# Tuning a minibinder against RidA

The target is RidA, an enamine deaminase from Alphaproteobacteria. The site spans an alanine-rich helical surface, dotted with charged and aromatic side chains, and the loops beside it.

Target sequence: MTDRKITEIRCAEAPPPGGHYAQAVLHGDTLYISGQLGVTKDTPDADTVPIADQMAFALGNIAAIGRVVGAGVDDIVRCTVYVADIAHWDEANRAYAAFFGAHRPARSIVPCGPLHFGALIEIDAVVAVSA

The starting minibinder, 69 residues long: MKIYTFEVNDDEVLTVLSQSSEGINRYIFVFRDKDNDPSRFKFFDAVLTEDEFKEVIDFFIEKGIIKKQ

Predicted complex (target, then binder):
Amino acid sequence: MTDRKITEIRCAEAPPPGGHYAQAVLHGDTLYISGQLGVTKDTPDADTVPIADQMAFALGNIAAIGRVVGAGVDDIVRCTVYVADIAHWDEANRAYAAFFGAHRPARSIVPCGPLHFGALIEIDAVVAVSA
Amino acid sequence: MKIYTFEVNDDEVLTVLSQSSEGINRYIFVFRDKDNDPSRFKFFDAVLTEDEFKEVIDFFIEKGIIKKQ
């Protein structure tokens, strides 16, 4: 490693990291956003929160983090969507499509089993940042 | 996370998702179908004090955007 320009990015408007990770890191013109859960640890009966609302929360947090570096939703180039159960795939896909509209990031949806706090979804993202 | 739900009309709701972190209250406003599987939604977010949030909700009621509970 001869030159590392890795900058930790912190957005006070989104949940702080709950472990040994940055909320996001900027390297060059690319922002890497850590997984955003569809609920918080203090959300009662989290698995009863509709996926549409969980999607809006997770992607809304991603959008807020991106704004710290001047990026918009249309600058999101990739999302990985973790769903707690494969049965959620269609509902998650529709809520995701409703959020993004005409914008279509590269994407995977991954059935992963139980997520923290009873969340039904978690999303990480990669964002293009203008130099 | 706190969740508030307001009726917009027979088919639609406004769900507001609030997150408090480091002294900042952020509210995500989600207009969507009443069903748990909506075909689309519209959203915006804002950092508001609790009093400002109440004022926004009162304004939405006054303008007929959402129904009074």
């Amino acid at each position: 490693m001869t030159d590392r320009k890795i900058t930790e990015i912190r957005c006070a408007e989104a949940p702080p990291p709950g472990g040994h990770y940055a909320q996001a890191v900027l390297h060059g013109d690319t922002l890497y956003i850590s997984g955003q859960l569809g609920v918080t640890k203090d959300t009662p009966d989290a698995d009863t929160v509709p996926i549409a609302d969980q999607m809006a929360f997770a992607l809304g947090n991603i959008a807020a983090i991106g704004r710290v570096v001047g990026a918009g939703v249309d600058d999101i180039v990739r999302c990985t969507v973790y769903v707690a159960d494969i049965a959620h795939w269609d509902e998650a896909n529709r809520a995701y499509a409703a959020f993004f509209g005409a914008h279509r990031p590269a994407r995977s949806i991954v059935p992963c089993g139980p997520l923290h706090f009873g969340a039904l979804i978690e999303i990480d993202a990669v964002v293009a940042v203008s130099a | 996370m706190k969740i508030y739900t307001f009726e917009v009309n027979d088919d639609e709701v406004l769900t507001v998702l609030s997150q408090s972190s480091e002294g900042i209250n952020r509210y995500i406003f989600v207009f969507r179908d009443k069903d748990n599987d909506p075909s689309r939604f519209k959203f915006f977010d804002a950092v508001l004090t609790e009093d400002e949030f109440k004022e926004v909700i009162d304004f939405f009621i006054e303008k007929g955007i959402i129904k009074k509970q």

Every structure and binding outcome here comes from computation, not experiment. Each variant is built on the running best and compared with it.

## 1. I28T/F41M

Q: Binder I28, on strand 3, touches target F57, while loop residue F41 rests on target A56, A98 and F99. Is a colleague right to expect poorer binding from I28T/F41M?

A: No, predicted binding is stronger, and both edits carry forward. T28 meets target A56, and M41 lies against target A52, A95 and A98. Flexible methionine may suit these alanines, though either edit could be responsible.

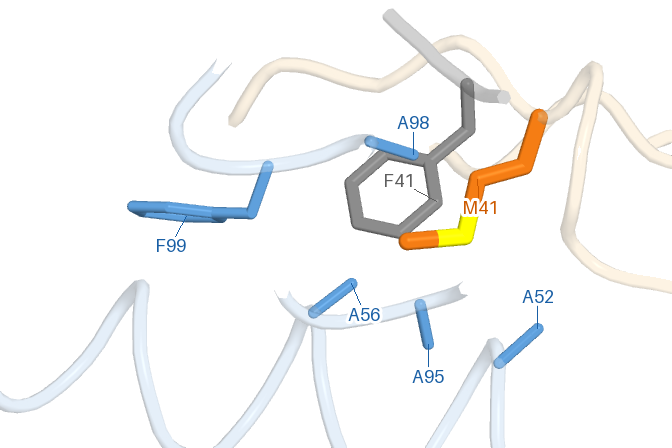
F41M beside target A52, A95 and A98, with the old side chain gray, the new one orange and target residues blue. Only one of the repeated predictions is pictured each time, with dashes for its possible hydrogen bonds; some don't hold up in repeat predictions, and the text doesn't count them.

## 2. M1F/L17F

Q: Binder M1 nestles against target V39, T40, T43 and F57, and L17, on strand 2, touches target D53. Does M1F/L17F gain or lose affinity?

A: It loses much predicted affinity. F17 adds target F57, but F1 gives up target V39 and backbone hydrogen bonds to T40 and D42, perhaps loosening the binder's terminus.

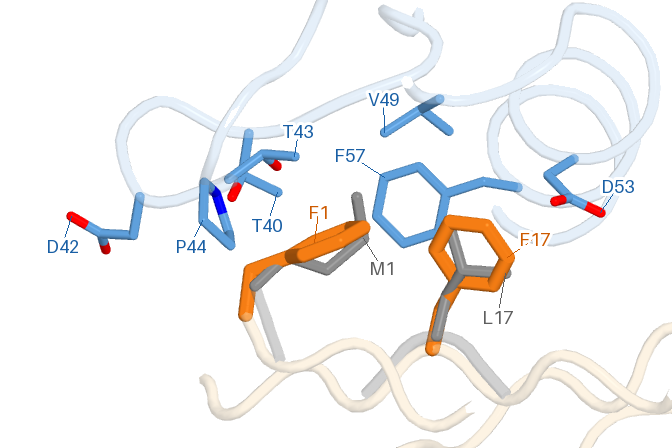
M1F/L17F near target T40, D53 and F57.

## 3. L17G/E22R

Q: Binder L17 rests on target D53, and loop residue E22 grazes target R10 and A12. Tighter or looser after L17G/E22R?

A: Neither, really, in the model, so the running best stands. Both new residues make little contact. Binder I3 now reaches target F57, possibly compensating.

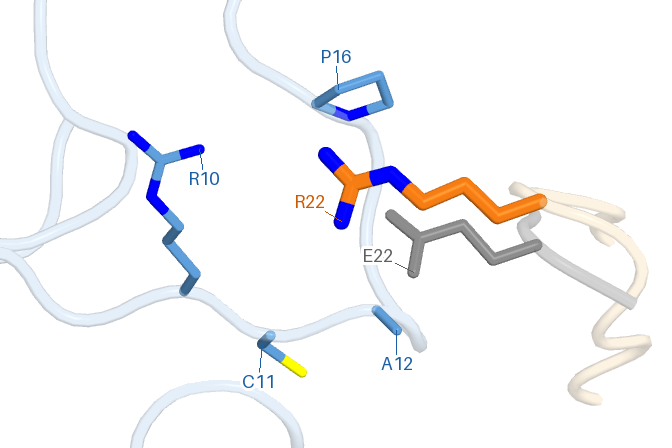
E22R near target R10, A12 and P16.

## 4. D45S

Q: Binder D45, on strand 4, forms a salt bridge with target R67. Is binding impaired by D45S?

A: No, predicted binding is preserved, though the edit is not kept. S45 only brushes target G60. The bridge seems dispensable, or new contacts elsewhere offset its loss.

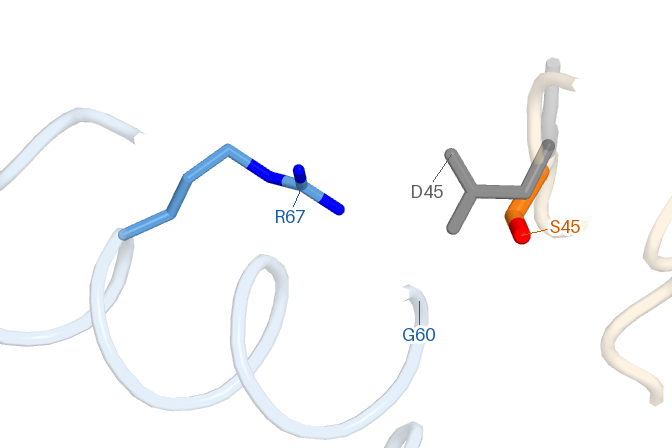
D45S with target G60 and R67.

## 5. L17H/V47L

Q: Binder L17 touches target D53, and V47, on strand 4, touches target E13. Does L17H/V47L strengthen binding?

A: No, predicted binding gets far weaker. Both positions keep their partners, so the contacts do not explain the drop.

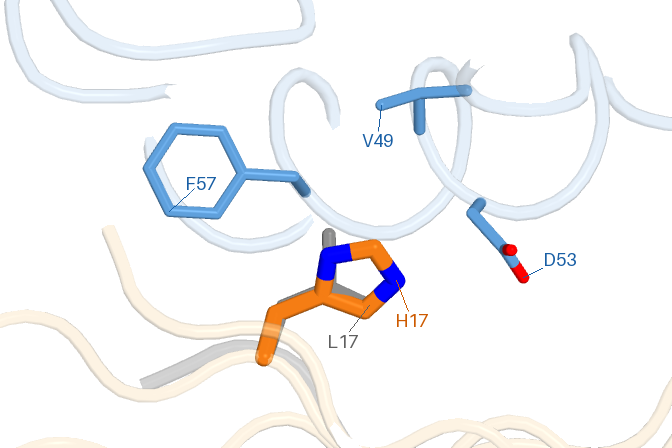
L17H beside target V49, D53 and F57.

## 6. M1W/S21I

Q: Binder M1 holds the target loop around T40, while S21, on strand 2, skims target A12, A14 and P16. Would M1W/S21I bind more poorly, as a colleague suspects?

A: Yes, far more poorly by prediction. I21 settles against target A14, P15 and P16, but W1 loses target V39, F57 and the backbone hydrogen bonds. As in variant 2, an aromatic first residue may fit badly.

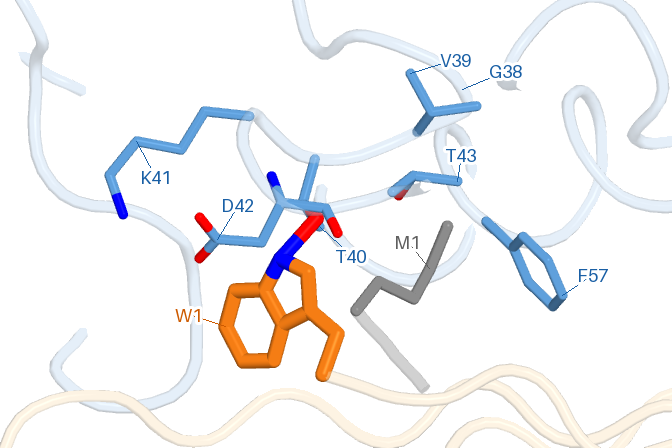
M1W with target V39, T40, D42 and T43.

## 7. T15S/Q19F

Q: On binder strand 2, T15 touches target D53, and Q19 touches target P15 and F57. Is affinity gained or lost with T15S/Q19F?

A: Predicted affinity rises, and both edits join the running best. S15 hydrogen-bonds to target D53, while F19 spans target E13, A14, P15, T40 and F57. The new bond, the ring's broad packing or both may help.

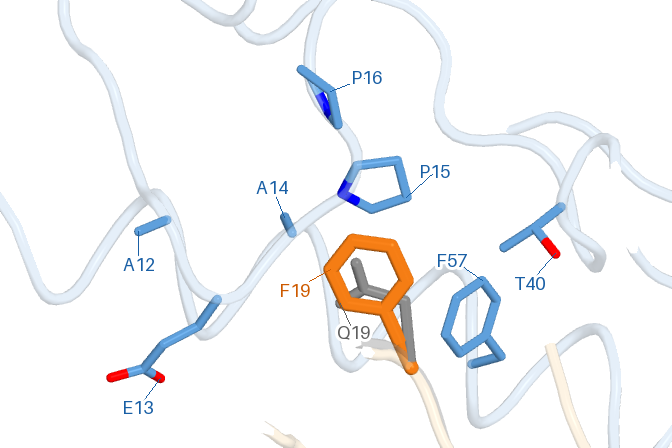
Q19F among target E13, P15, T40 and F57.

## 8. E22Q/F43K

Q: Binder E22 now forms a salt bridge with target R10, and F43, on strand 4, leans on target F99. Tighter or looser after E22Q/F43K?

A: Much looser, the model says. Q22 loses the bridge, and K43 brings a charge against hydrophobic target F99. Either could be costly, but variant 3 tolerates replacing E22, which points toward K43.

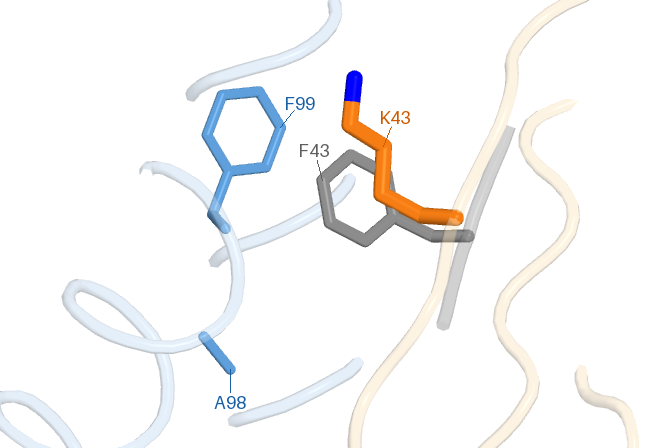
F43K beside target A98 and F99.

## 9. F19N/R26E

Q: Binder F19 reaches from target E13 to F57, and R26, on strand 3, hydrogen-bonds to target N61 and the E13 backbone. Does F19N/R26E impair binding?

A: Yes, predicted binding suffers badly. N19 keeps only target T40 and F57. E26 loses the hydrogen bonds and puts a negative charge near target E13, probably adding repulsion.

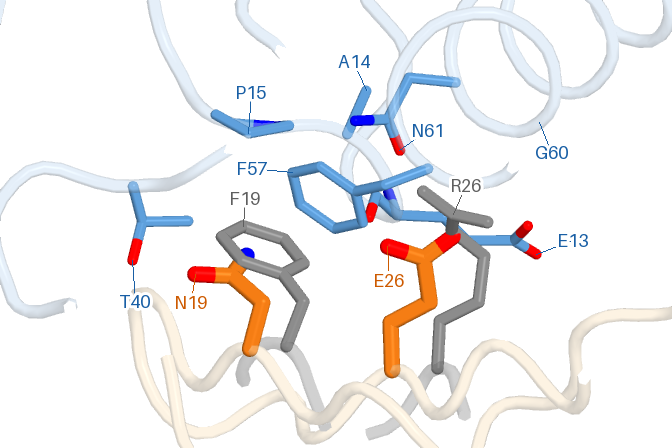
F19N/R26E with target E13, F57 and N61.

## 10. R26D/M41I

Q: Binder R26 engages target E13 and N61, and M41 covers target A52, A95 and A98. Does R26D/M41I strengthen binding?

A: No, modelled binding is far weaker. I41 keeps those alanines, whereas D26 trades hydrogen bonds for a like charge near target E13, making it the likelier cause.

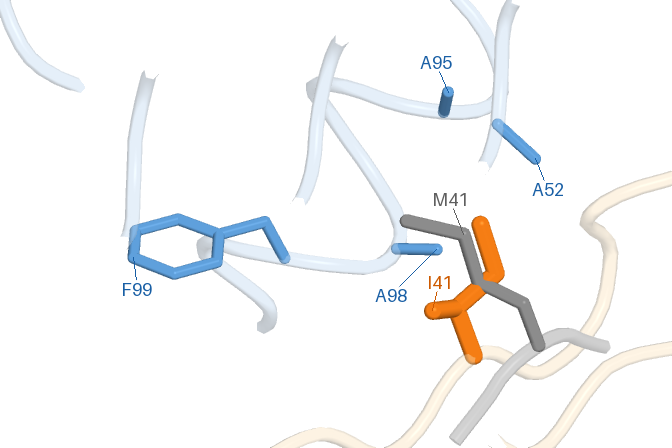
M41I against target A52, A95 and A98.

## 11. N36K/V47K

Q: Binder loop residue N36 touches target P50, and binder V47 touches target E13. A colleague expects N36K/V47K to bind more poorly; is that so?

A: No, predicted binding is comparable, and neither edit is kept. K36 shifts to target E91, and K47 forms a salt bridge with target E13. Competition from water may limit that pairing's value.

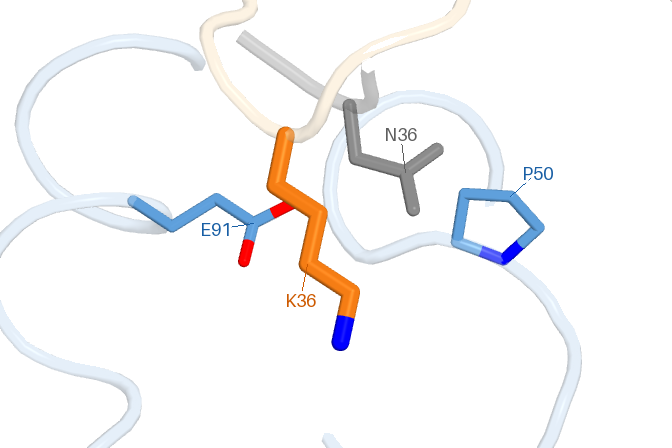
N36K with target P50 and E91.

## 12. S21N

Q: Binder S21 makes only glancing contact with target A12 and P16. Does S21N gain or lose affinity?

A: It gains predicted affinity and becomes the running best. N21 hydrogen-bonds to the backbone of target A12, probably because asparagine reaches farther than serine.

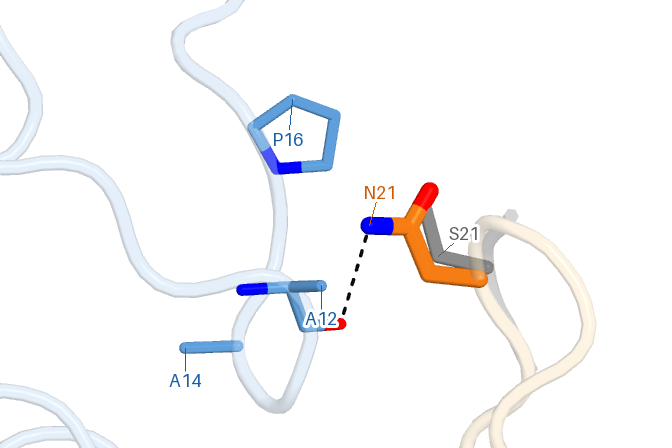
S21N near target A12, A14 and P16.

## 13. V47I

Q: Binder V47 sits against target E13. Tighter or looser after V47I?

A: Neither, by prediction, so valine stays. I47 touches the same residue, and its extra carbon apparently adds nothing useful.

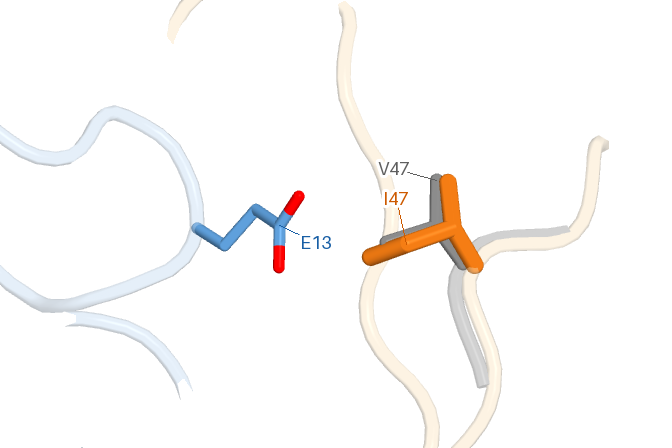
V47I beside target E13.

## 14. F19E

Q: Binder F19 contacts target E13, A14, P15, T40 and F57. Is binding impaired by F19E?

A: Yes, severely, in the model. E19 retains only target T40 and F57, and binder N21 loses its hydrogen bond. This lone edit suggests that the ring supports contact along the target loop around A14.

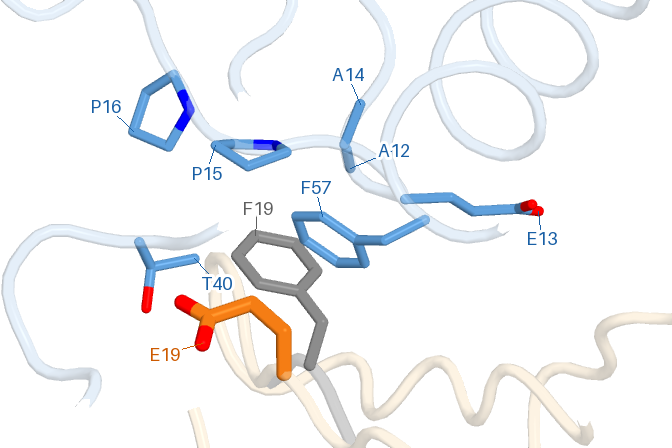
F19E among target A12, E13, P15 and F57.

## 15. N36Q/M41Y

Q: Binder N36 now grazes target E91, while M41 lies on target A52, A95 and A98. Does N36Q/M41Y strengthen binding?

A: No, predicted binding weakens. Q36 stays peripheral, and Y41 adds hydrogen bonds to the backbone of target R94 and A95. However, binder R32 and P38 lose packing, so the ring may displace its neighbours.

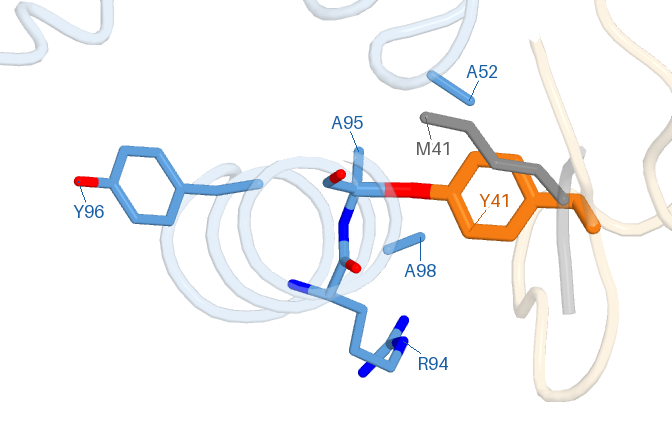
M41Y with target A52, R94, A95 and A98.

## 16. R32N

Q: Binder R32, on strand 3, lies against target P50 and forms a salt bridge with target D53. Is a colleague right that R32N should bind more poorly?

A: Yes, computed binding is poorer. N32 merely brushes target A52, apparently lacking the reach and charge to hold D53.

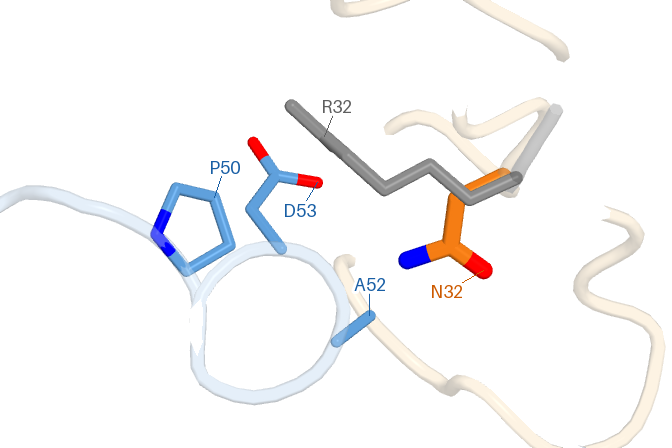
R32N near target P50, A52 and D53.

## 17. N36E/F43L

Q: Binder N36 skims target E91, and F43 covers target A56, A98 and F99. Does N36E/F43L gain or lose affinity?

A: Predicted affinity falls sharply. E36 gains a backbone hydrogen bond with target R94, but L43 makes no lasting contact. Leucine may be too small to replace the ring.

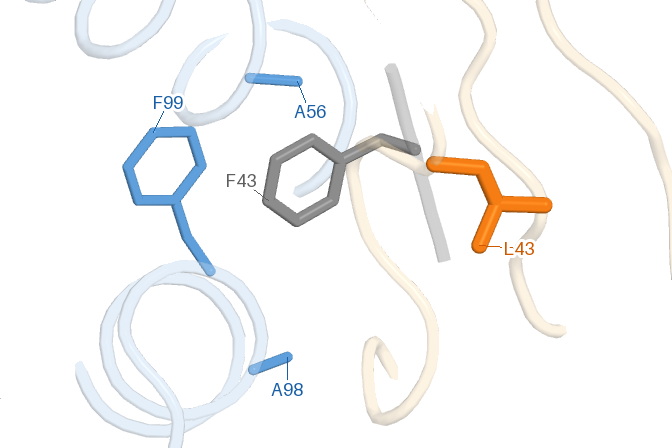
F43L with target A56, A98 and F99.

## 18. L17M

Q: Binder L17 now touches target D53 and F57. Tighter or looser after L17M?

A: Neither, really, as modelled, and leucine stays. M17 keeps both contacts, plausibly because it is similarly sized and hydrophobic.

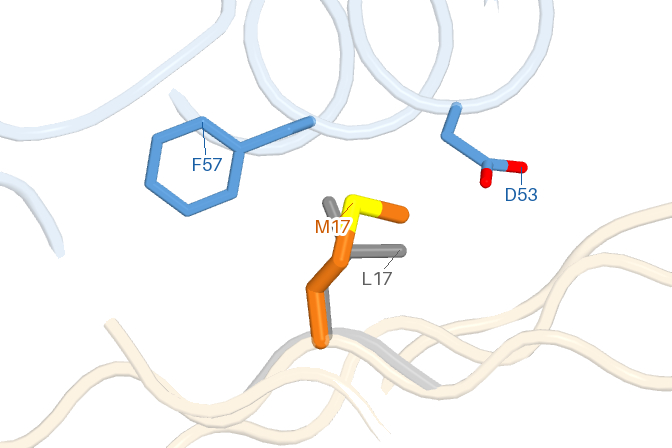
L17M against target D53 and F57.

## 19. F19Y/M41Y

Q: Binder F19 spans the target patch around P15 and F57, and M41 covers target A52, A95 and A98. Is binding impaired by F19Y/M41Y?

A: Yes, predicted binding is impaired. Both tyrosines keep the old partners, but binder D37 loses its salt bridge to target R94, and binder P38 loses packing. The echo of variant 15 suggests Y41 is responsible.

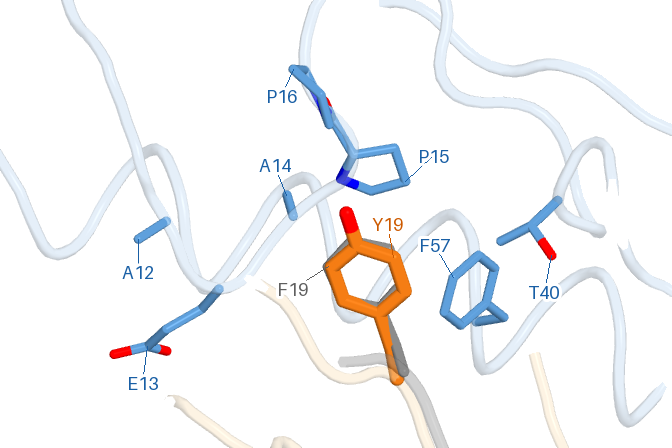
F19Y among target E13, P15, T40 and F57.

## What this target wants from a binder

The overall best is variant 12, carrying T15S/Q19F/S21N/I28T/F41M. It is predicted to bind far better than the start, with a confidently modelled interface.

Final sequence: MKIYTFEVNDDEVLSVLSFSNEGINRYTFVFRDKDNDPSRMKFFDAVLTEDEFKEVIDFFIEKGIIKKQ

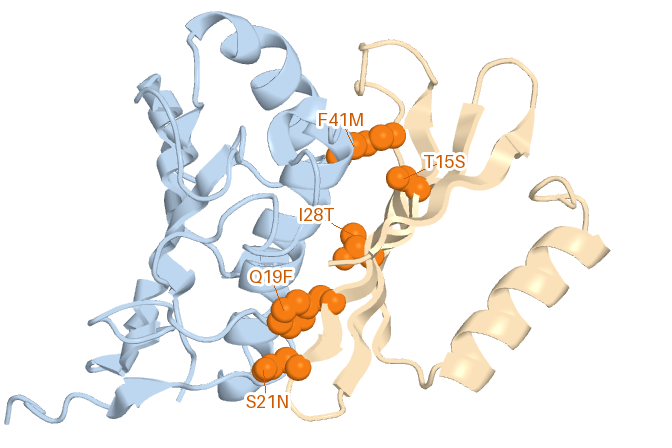
The final complex, with the target pale blue, the binder pale orange and side chains that differ from the start as orange spheres.

The predictions favor hydrophobic side chains matched to each patch: binder F19 across target P15 and F57, binder F43 against target F99, and binder methionines at 1 and 41, on the target's T40 loop and helical alanines respectively. Among polar contacts, they favor binder N21 at the target A12 backbone, binder R26 at target E13 and N61, and binder R32, perhaps with S15, at target D53. Single edits support the choices at 19, 21 and 32, while the others rest on paired edits.

The predictions disfavor acidic binder residues at 19 or 26, aromatic rings at 1, tyrosine at 41, and losing the ring at 43. Salt bridges need judging individually: replacing binder R32 costs predicted affinity, whereas variants that remove the bridge at binder position 45 or add one at 47 leave it about the same.